The target is the hemin binding protein Hbp from Legionellaceae: MSLKTKLISFAAAMALTGSAFADESVCPKLSDIQAVGITMASQLAYNYYIGYAVNNYNTSSSWGFAIGPVEAESEEDTIDITNDILADLTSPGIPESGKDDDDLVCIYETGDPNLFAVAIKGYEEMSPMKFKRYIHK

The starting binder is a nanobody, numbered sequentially along its chain: EVQLVESGGGLVQPGGSLTLSCAASGFTDSISLMAWYRQAPGKKRELVAGISDSGFTVYMDSVKGRFTISRDNAKNSVYLQMNSLRAEDTAVYYCAAYTIDGLGLQRYWGQGTLVTVSS

Predicted starting complex, target first:
């Protein structure tokens, strides 16, 4: 086997390795979030809502994922609006490293400066208010 | 005044390398996340790579193994080493910084630096 062949194989393997994605991201995969969708909504302020869901997203932890703030007529309207937004997202989550192991937050860029998408690790259903720190007007 | 200033963009041949730098100044809160985004003409701005203040990283699939993000917390600077550049990497590259404080998540952008990969 020629040295050229070995070098070509090495370069191809390197490029494929970069593309093959031993994806060990601590954040839920966007495709897993999209597969579950938005199933709930909560009103944060007058005329402003978030759409959210709670799921493991094929990770070892429970996550709350939310999109907002959106202007909406109702919780049902919010779920429809935020599912349309979710379907159009393309960026993977960026982990906000914490001082706290149980408060990991992943930020999914929306491309709109007034629109936020976040996943909060270890989410408890008792407080949609947890999203207000990250999703604000 | 908060500023993010990118540098290191330019014209490079396919297979070449560039290092982008972004210096953050004027921040009174610690920066929790720094990231590089890029936008090609007619496309949406997309995440290229991100790094937390503790060193957790994320990369978009098409750059993994070719690009390396790093951060110098003492200098409030983030770097993107770009190797094996391809024509598809041509874009304006934007530095982003994120803070989380009592007012919530804040997101800051630089003005961008152009990277052109062409023969």
């Amino acid at each position: 086997m020629s040295l050229k062949t070995k070098l070509i194989s090495f370069a191809a393997a390197m490029a494929l390795t970069g593309s093959a994605f031993a994806d060990e991201s601590v954040c839920p995969k966007l495709s897993d979030i999209q597969a579950v969708g938005i199933t709930m909504a909560s009103q944060l302020a007058y005329n402003y809502y978030i759409g959210y869901a709670v799921n493991n997203y094929n990770t070892s932890s429970s996550w709350g994922f939310a999109i907002g703030p959106v202007e909406a007529e109702s919780e049902e309207d919010t779920i429809d609006i935020t599912n349309d937004i979710l379907a159009d997202l393309t960026s993977p989550g960026i982990p906000e490293s914490g001082k706290d192991d149980d408060d990991l937050v992943c930020i999914y860029e929306t491309g709109d400066p007034n629109l936020f998408a976040v996943a909060i690790k270890g989410y408890e259903e008792m407080s949609p208010m947890k999203f207000k720190r990250y999703i604000h007007k | 005044e908060v500023q993010l200033v990118e540098s290191g963009g330019g014209l490079v041949q396919p297979g070449g390398s560039l290092t982008l730098s972004c210096a953050a100044s004027g921040f009174t809160d610690s920066i929790s996340l720094m990231a590089w985004y890029r936008q090609a003409p007619g496309k949406k701005r997309e995440l290229v790579a991100g790094i937390s203040d503790s060193g957790f990283t994320v990369y978009m699939d098409s750059v993994k193994g070719r690009f390396t993000i790093s951060r110098d917390n003492a200098k409030n600077s983030v770097y993107l080493q770009m190797n094996s550049l391809r024509a598809e990497d041509t874009a304006v590259y934007y530095c982003a910084a994120y803070t989380i404080d009592g007012l919530g998540l804040q997101r800051y952008w630089g003005q961008g630096t152009l990277v052109t990969v062409s023969s």

All structures and binding effects here are computed estimates that would need confirming by experiment.

With V to I at binder position 58 and D to S at position 101, is predicted binding stronger or weaker? Weaker, so the starting design stays. Neither it nor this variant has a reliably modelled position on the target, so contacts cannot explain these CDR2 and CDR3 substitutions.

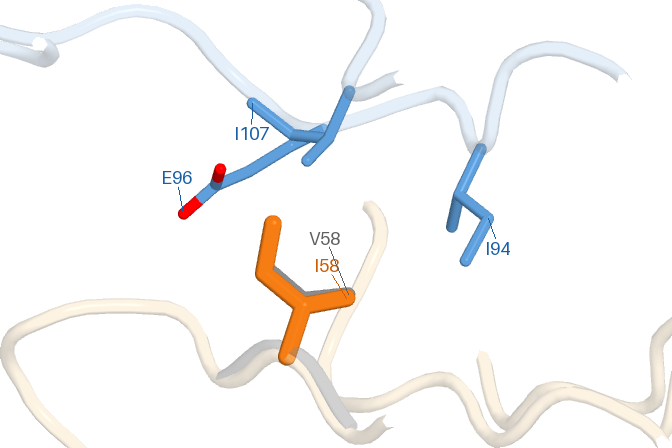
V to I at position 58 near target I94, E96 and I107, with the old binder laid onto the new pose, the old side chain gray, the new one orange and target residues blue. Throughout, dashed lines are the polar contacts of just the one model drawn; the text goes by what most predictions agree on, which may be fewer bonds.

What do V to A at position 58 and I to L at position 100, in CDR3, do to the modelled interaction? They loosen it. One trims a hydrophobic side chain and the other moves a branch point, and the binder's placement remains uncertain.

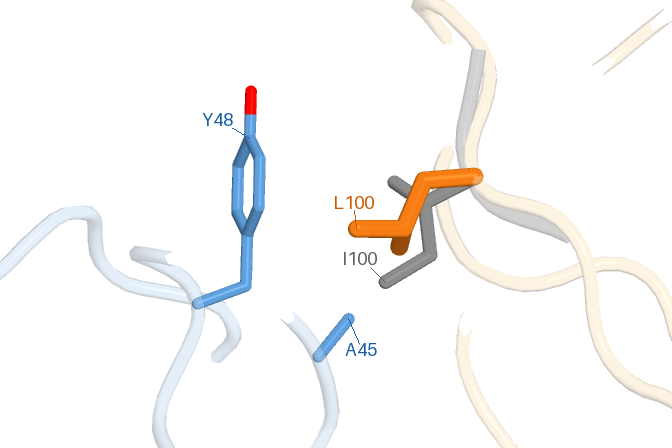
I to L at position 100 near target A45 and Y48, with the old binder laid onto the new pose.

Do L to F at position 33, in CDR1, and I to V at position 100 leave predicted binding better or worse? Worse than the starting design. Position 33 grows while position 100 shrinks, with no dependable structure to show which matters.

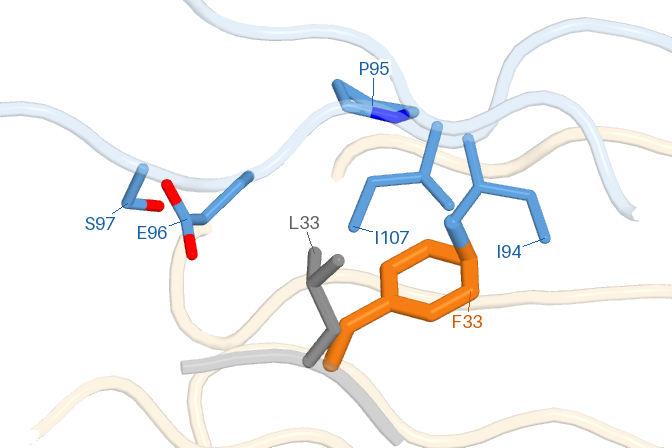
L to F at position 33 near target I94, P95 and E96.

Is binding expected to be stronger or weaker with I to Q at position 100 and L to E at position 105? Weaker. Making these CDR3 side chains polar could remove useful hydrophobic surface, but there are no trustworthy contacts to check.

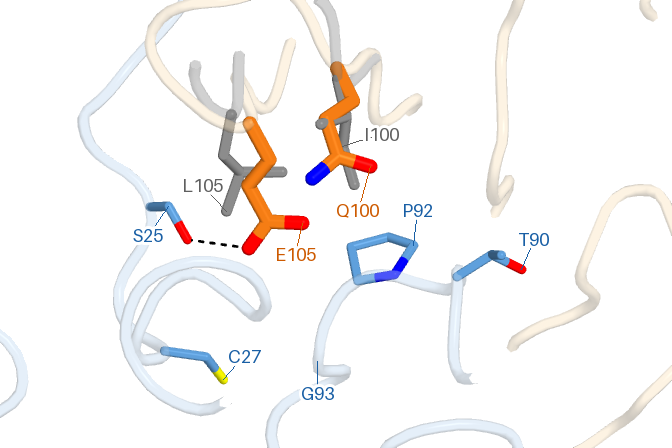
L to E at position 105 and I to Q at position 100 near target T90, P92 and G93, with the old binder laid onto the new pose.

How do D to S at position 101 and R to Y at position 107 affect the computed interaction? They loosen it, and the start remains the best design so far. Both remove a charge from CDR3, but the unsettled pose offers no explanation.

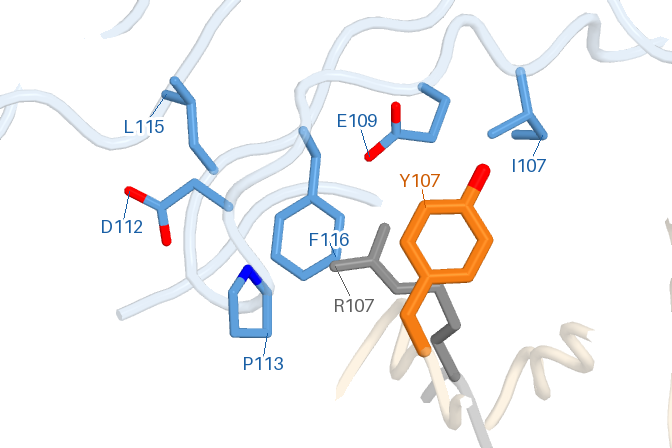
R to Y at position 107 near target E109, D112 and F116.

Is predicted binding better or worse with L to A at position 33 and F to L at position 56? Far better, and both substitutions carry forward. The binder now has a well-defined pose: its A33 lightly touches target I94, P95 and E96, while its L56, in CDR2, rests against P95. Smaller side chains may let this target strand come closer, though neither substitution can be credited alone.

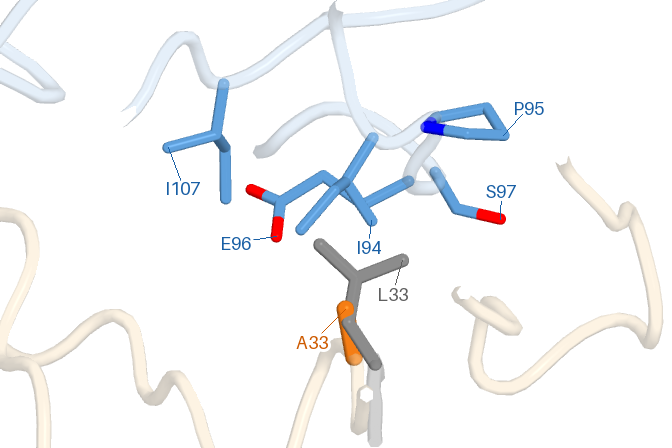
L to A at position 33 near target I94, P95 and E96.

Does A to R at position 33 make predicted binding stronger or weaker? Far weaker than the best design so far. Alanine sits just against target I94 to E96, whereas with arginine the binder can no longer be placed reliably. A long, charged side chain probably lacks room here, which fits the uncertain poses with leucine and phenylalanine.

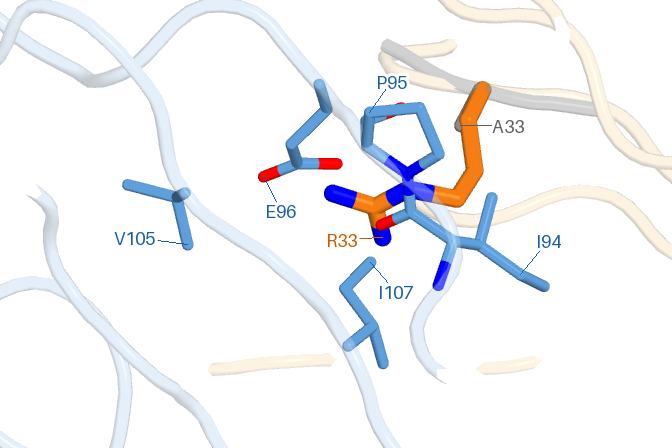
A to R at position 33 near target I94, P95 and E96, with the variant laid onto the earlier design's pose.

What happens to the modelled interaction with G to P at position 104 and R to F at position 107? It loosens greatly, and the pose becomes uncertain. Beforehand, binder G104 grazes target R133, Y134 and H136, while binder R107 lies against F116, forms a salt bridge with E109 and hydrogen-bonds to the D112 backbone. Phenylalanine cannot supply those polar bonds, and proline may constrain the loop, so either could contribute.

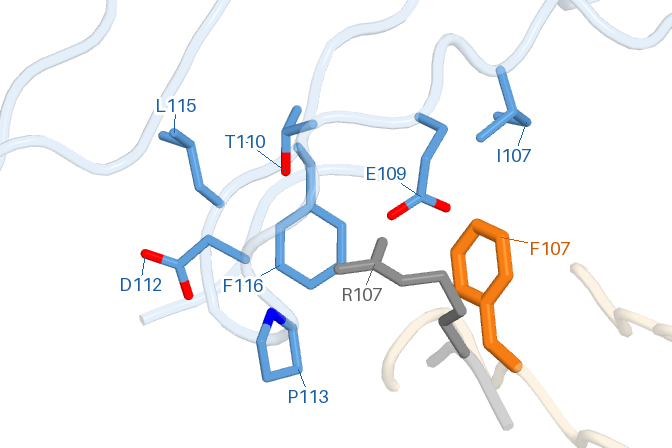
R to F at position 107 near target E109, D112 and F116.

Do A to Y at position 33 and S to T at position 54 leave expected binding better or worse? Far worse. The light contacts of binder A33 with target I94 to E96, and of CDR2's S54 with target S97, give way to an unresolved pose. Crowding at position 33 is again plausible, although threonine's effect is not separated.

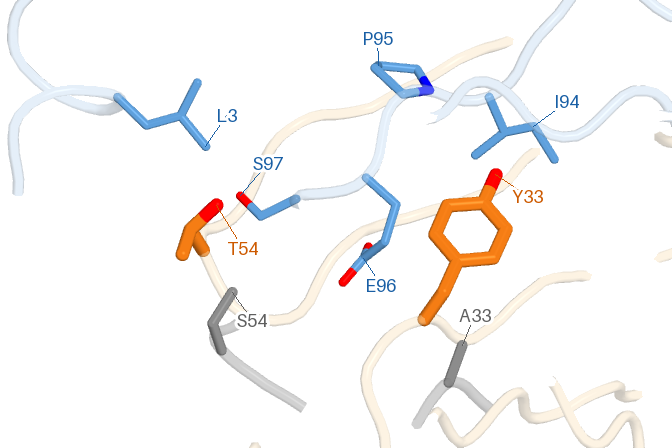
A to Y at position 33 and S to T at position 54 near target I94, P95, E96 and S97.

With G to D at position 102, is computed binding stronger or weaker? Stronger, making this the best design so far. This CDR3 residue only brushes target K99 before and after, so direct contact explains little, though a negative charge near lysine may help. Elsewhere, binder Q106 gains a hydrogen bond to target H136, and binder R107 settles against P113.

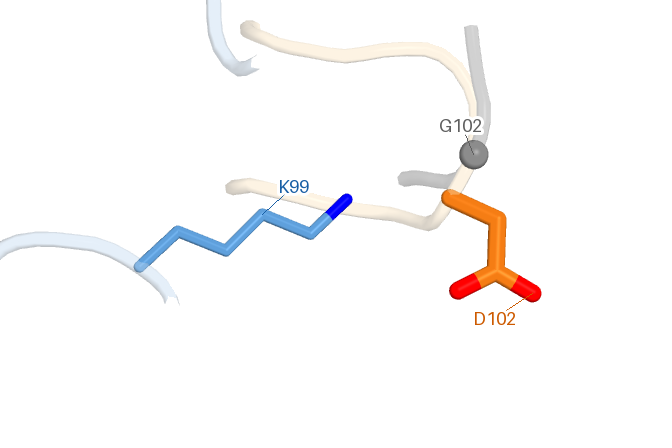
G to D at position 102 near target K99.

What do L to F at position 56 and G to Q at position 104 do to the predicted interaction? They loosen it sharply. Binder L56 rests on target P95 and G104 skims R133, Y134 and H136, but their larger replacements leave no dependable pose. Added bulk at either site could be responsible.

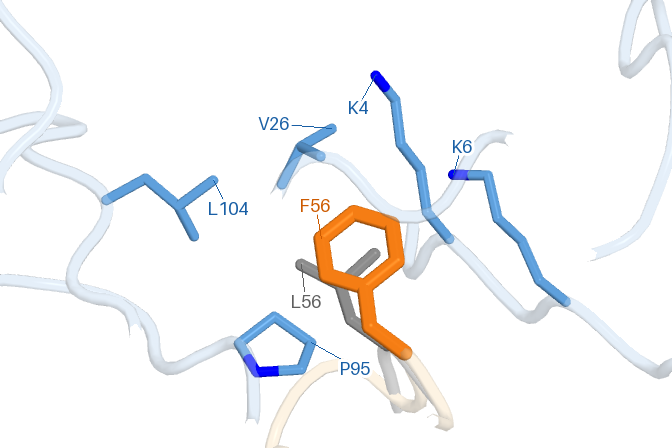
L to F at position 56 near target V26, P95 and L104.

Is modelled binding better or worse with G to E at position 104 and R to Q at position 107? Far worse. Binder E104 lies against target H136, and Q107 hydrogen-bonds to E109, but arginine's salt bridge, packing and bonds to the target backbone disappear. Binder Y98 and Q106 also lose hydrogen bonds, and the backbone of L105 switches partner from target Y134 to R133. This suggests a wider disturbance of CDR3 by one or both substitutions.

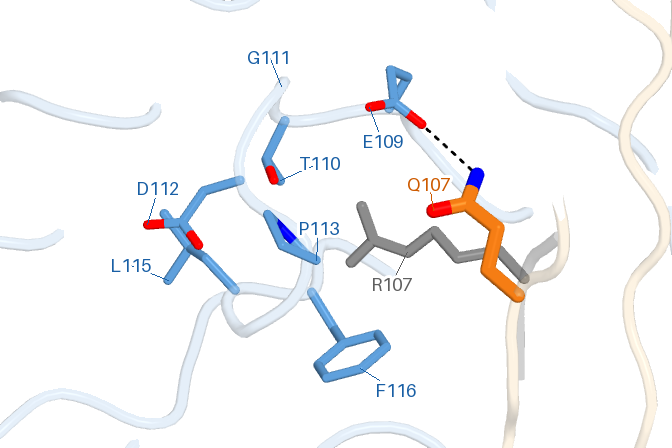
R to Q at position 107 near target E109, D112 and F116.

Do V to A at position 58 and D to T at position 101 make predicted binding stronger or weaker? Weaker. Binder V58 nestles against target P92, I94 and P95, whereas alanine only grazes G93 and P95. Binder position 101 loses a backbone hydrogen bond to target K99, and CDR3 also loses bonds to target H136 and L115. Both reduced hydrophobic contact and lost bonds may count.

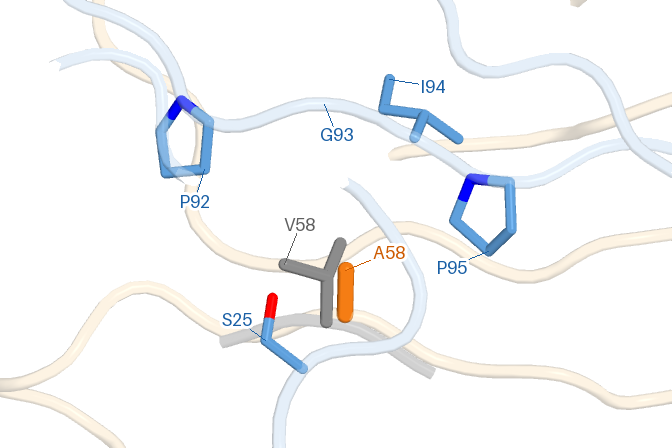
V to A at position 58 near target P92, I94 and P95.

What does R to Y at position 107, on its own, do to the computed interaction? It loosens it. Tyrosine lies against target I107 and F116 but gives up the E109 salt bridge and the bonds to the D112 and L115 backbone. Binder S32 and Y98 lose hydrogen bonds too, and gains that include a salt bridge from binder R45 to target E109 apparently do not compensate. This acidic loop seems to suit arginine's charge and hydrogen-bond donors.

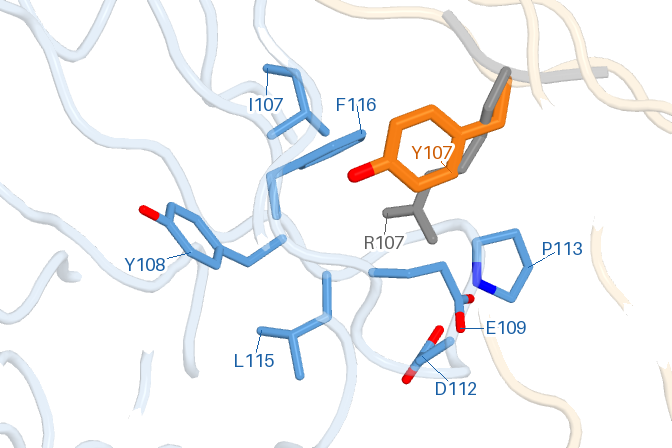
R to Y at position 107 near target I107, E109 and F116.

Do S to K at position 32 and D to R at position 53 leave predicted binding better or worse than the best design so far? Better, and both are kept. In CDR1, K32 trades serine's hydrogen bond to target E96 for bonds to S97 and the G98 backbone, plus a salt bridge with the target's D101. In CDR2, position 53 goes from brushing target S97 to a backbone hydrogen bond with E96. Binder A33 and S52 also close in on E96, though some contacts elsewhere are lost. Added positive charge plausibly suits this acidic stretch, but the credit belongs to the pair.

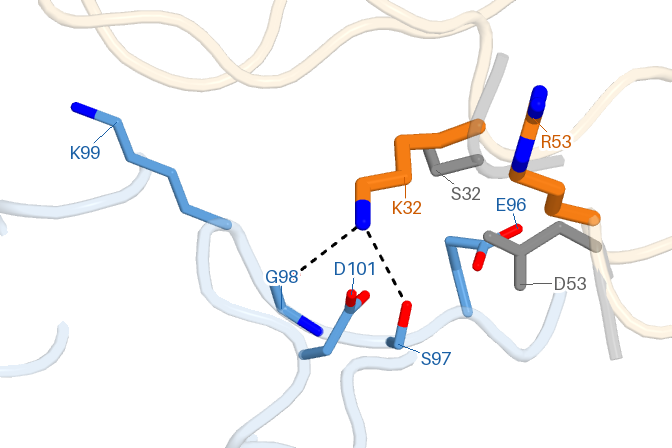
S to K at position 32 and D to R at position 53 near target E96, S97, G98 and D101.

The best design overall carries A33, L56, D102, K32 and R53, and is predicted to bind far better than the start: EVQLVESGGGLVQPGGSLTLSCAASGFTDSIKAMAWYRQAPGKKRELVAGISRSGLTVYMDSVKGRFTISRDNAKNSVYLQMNSLRAEDTAVYYCAAYTIDDLGLQRYWGQGTLVTVSS

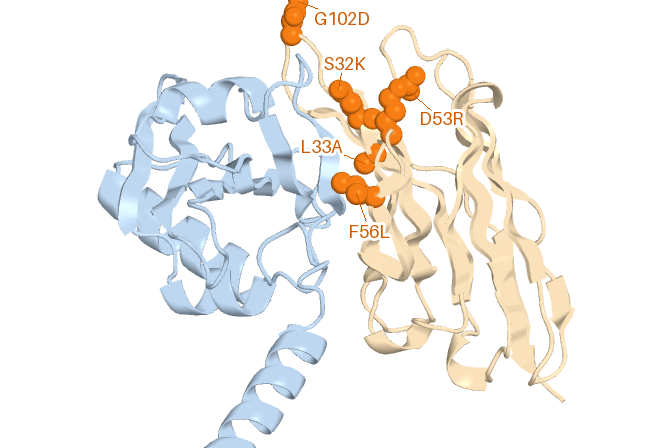
The whole final complex, with the target pale blue, the binder pale orange and side chains that differ from the start as orange spheres.

The predictions favor a binder that covers Hbp's hydrophobic patches and complements the charges around them. Binder L47, L56 and V58 cover the patch formed by target P92, I94 and P95. Binder Y98 and L105 meet target I107, and binder I100 lies against target G98, K99 and Y134. The clearest preferences, each tested alone, are for small alanine at binder position 33, arginine at 107 facing target E109, and aspartate at 102, which forms a salt bridge with target K99 in the final model. Positive side chains at binder positions 32 and 53 are favored together near target E96 and D101.

The predictions argue against bulk at position 33 and against replacing arginine at 107. Less certainly, because these substitutions come only in pairs, they also disfavor phenylalanine at 56, trimming valine at 58, polar side chains at 100 and 105, and replacing aspartate at 101 or glycine at 104.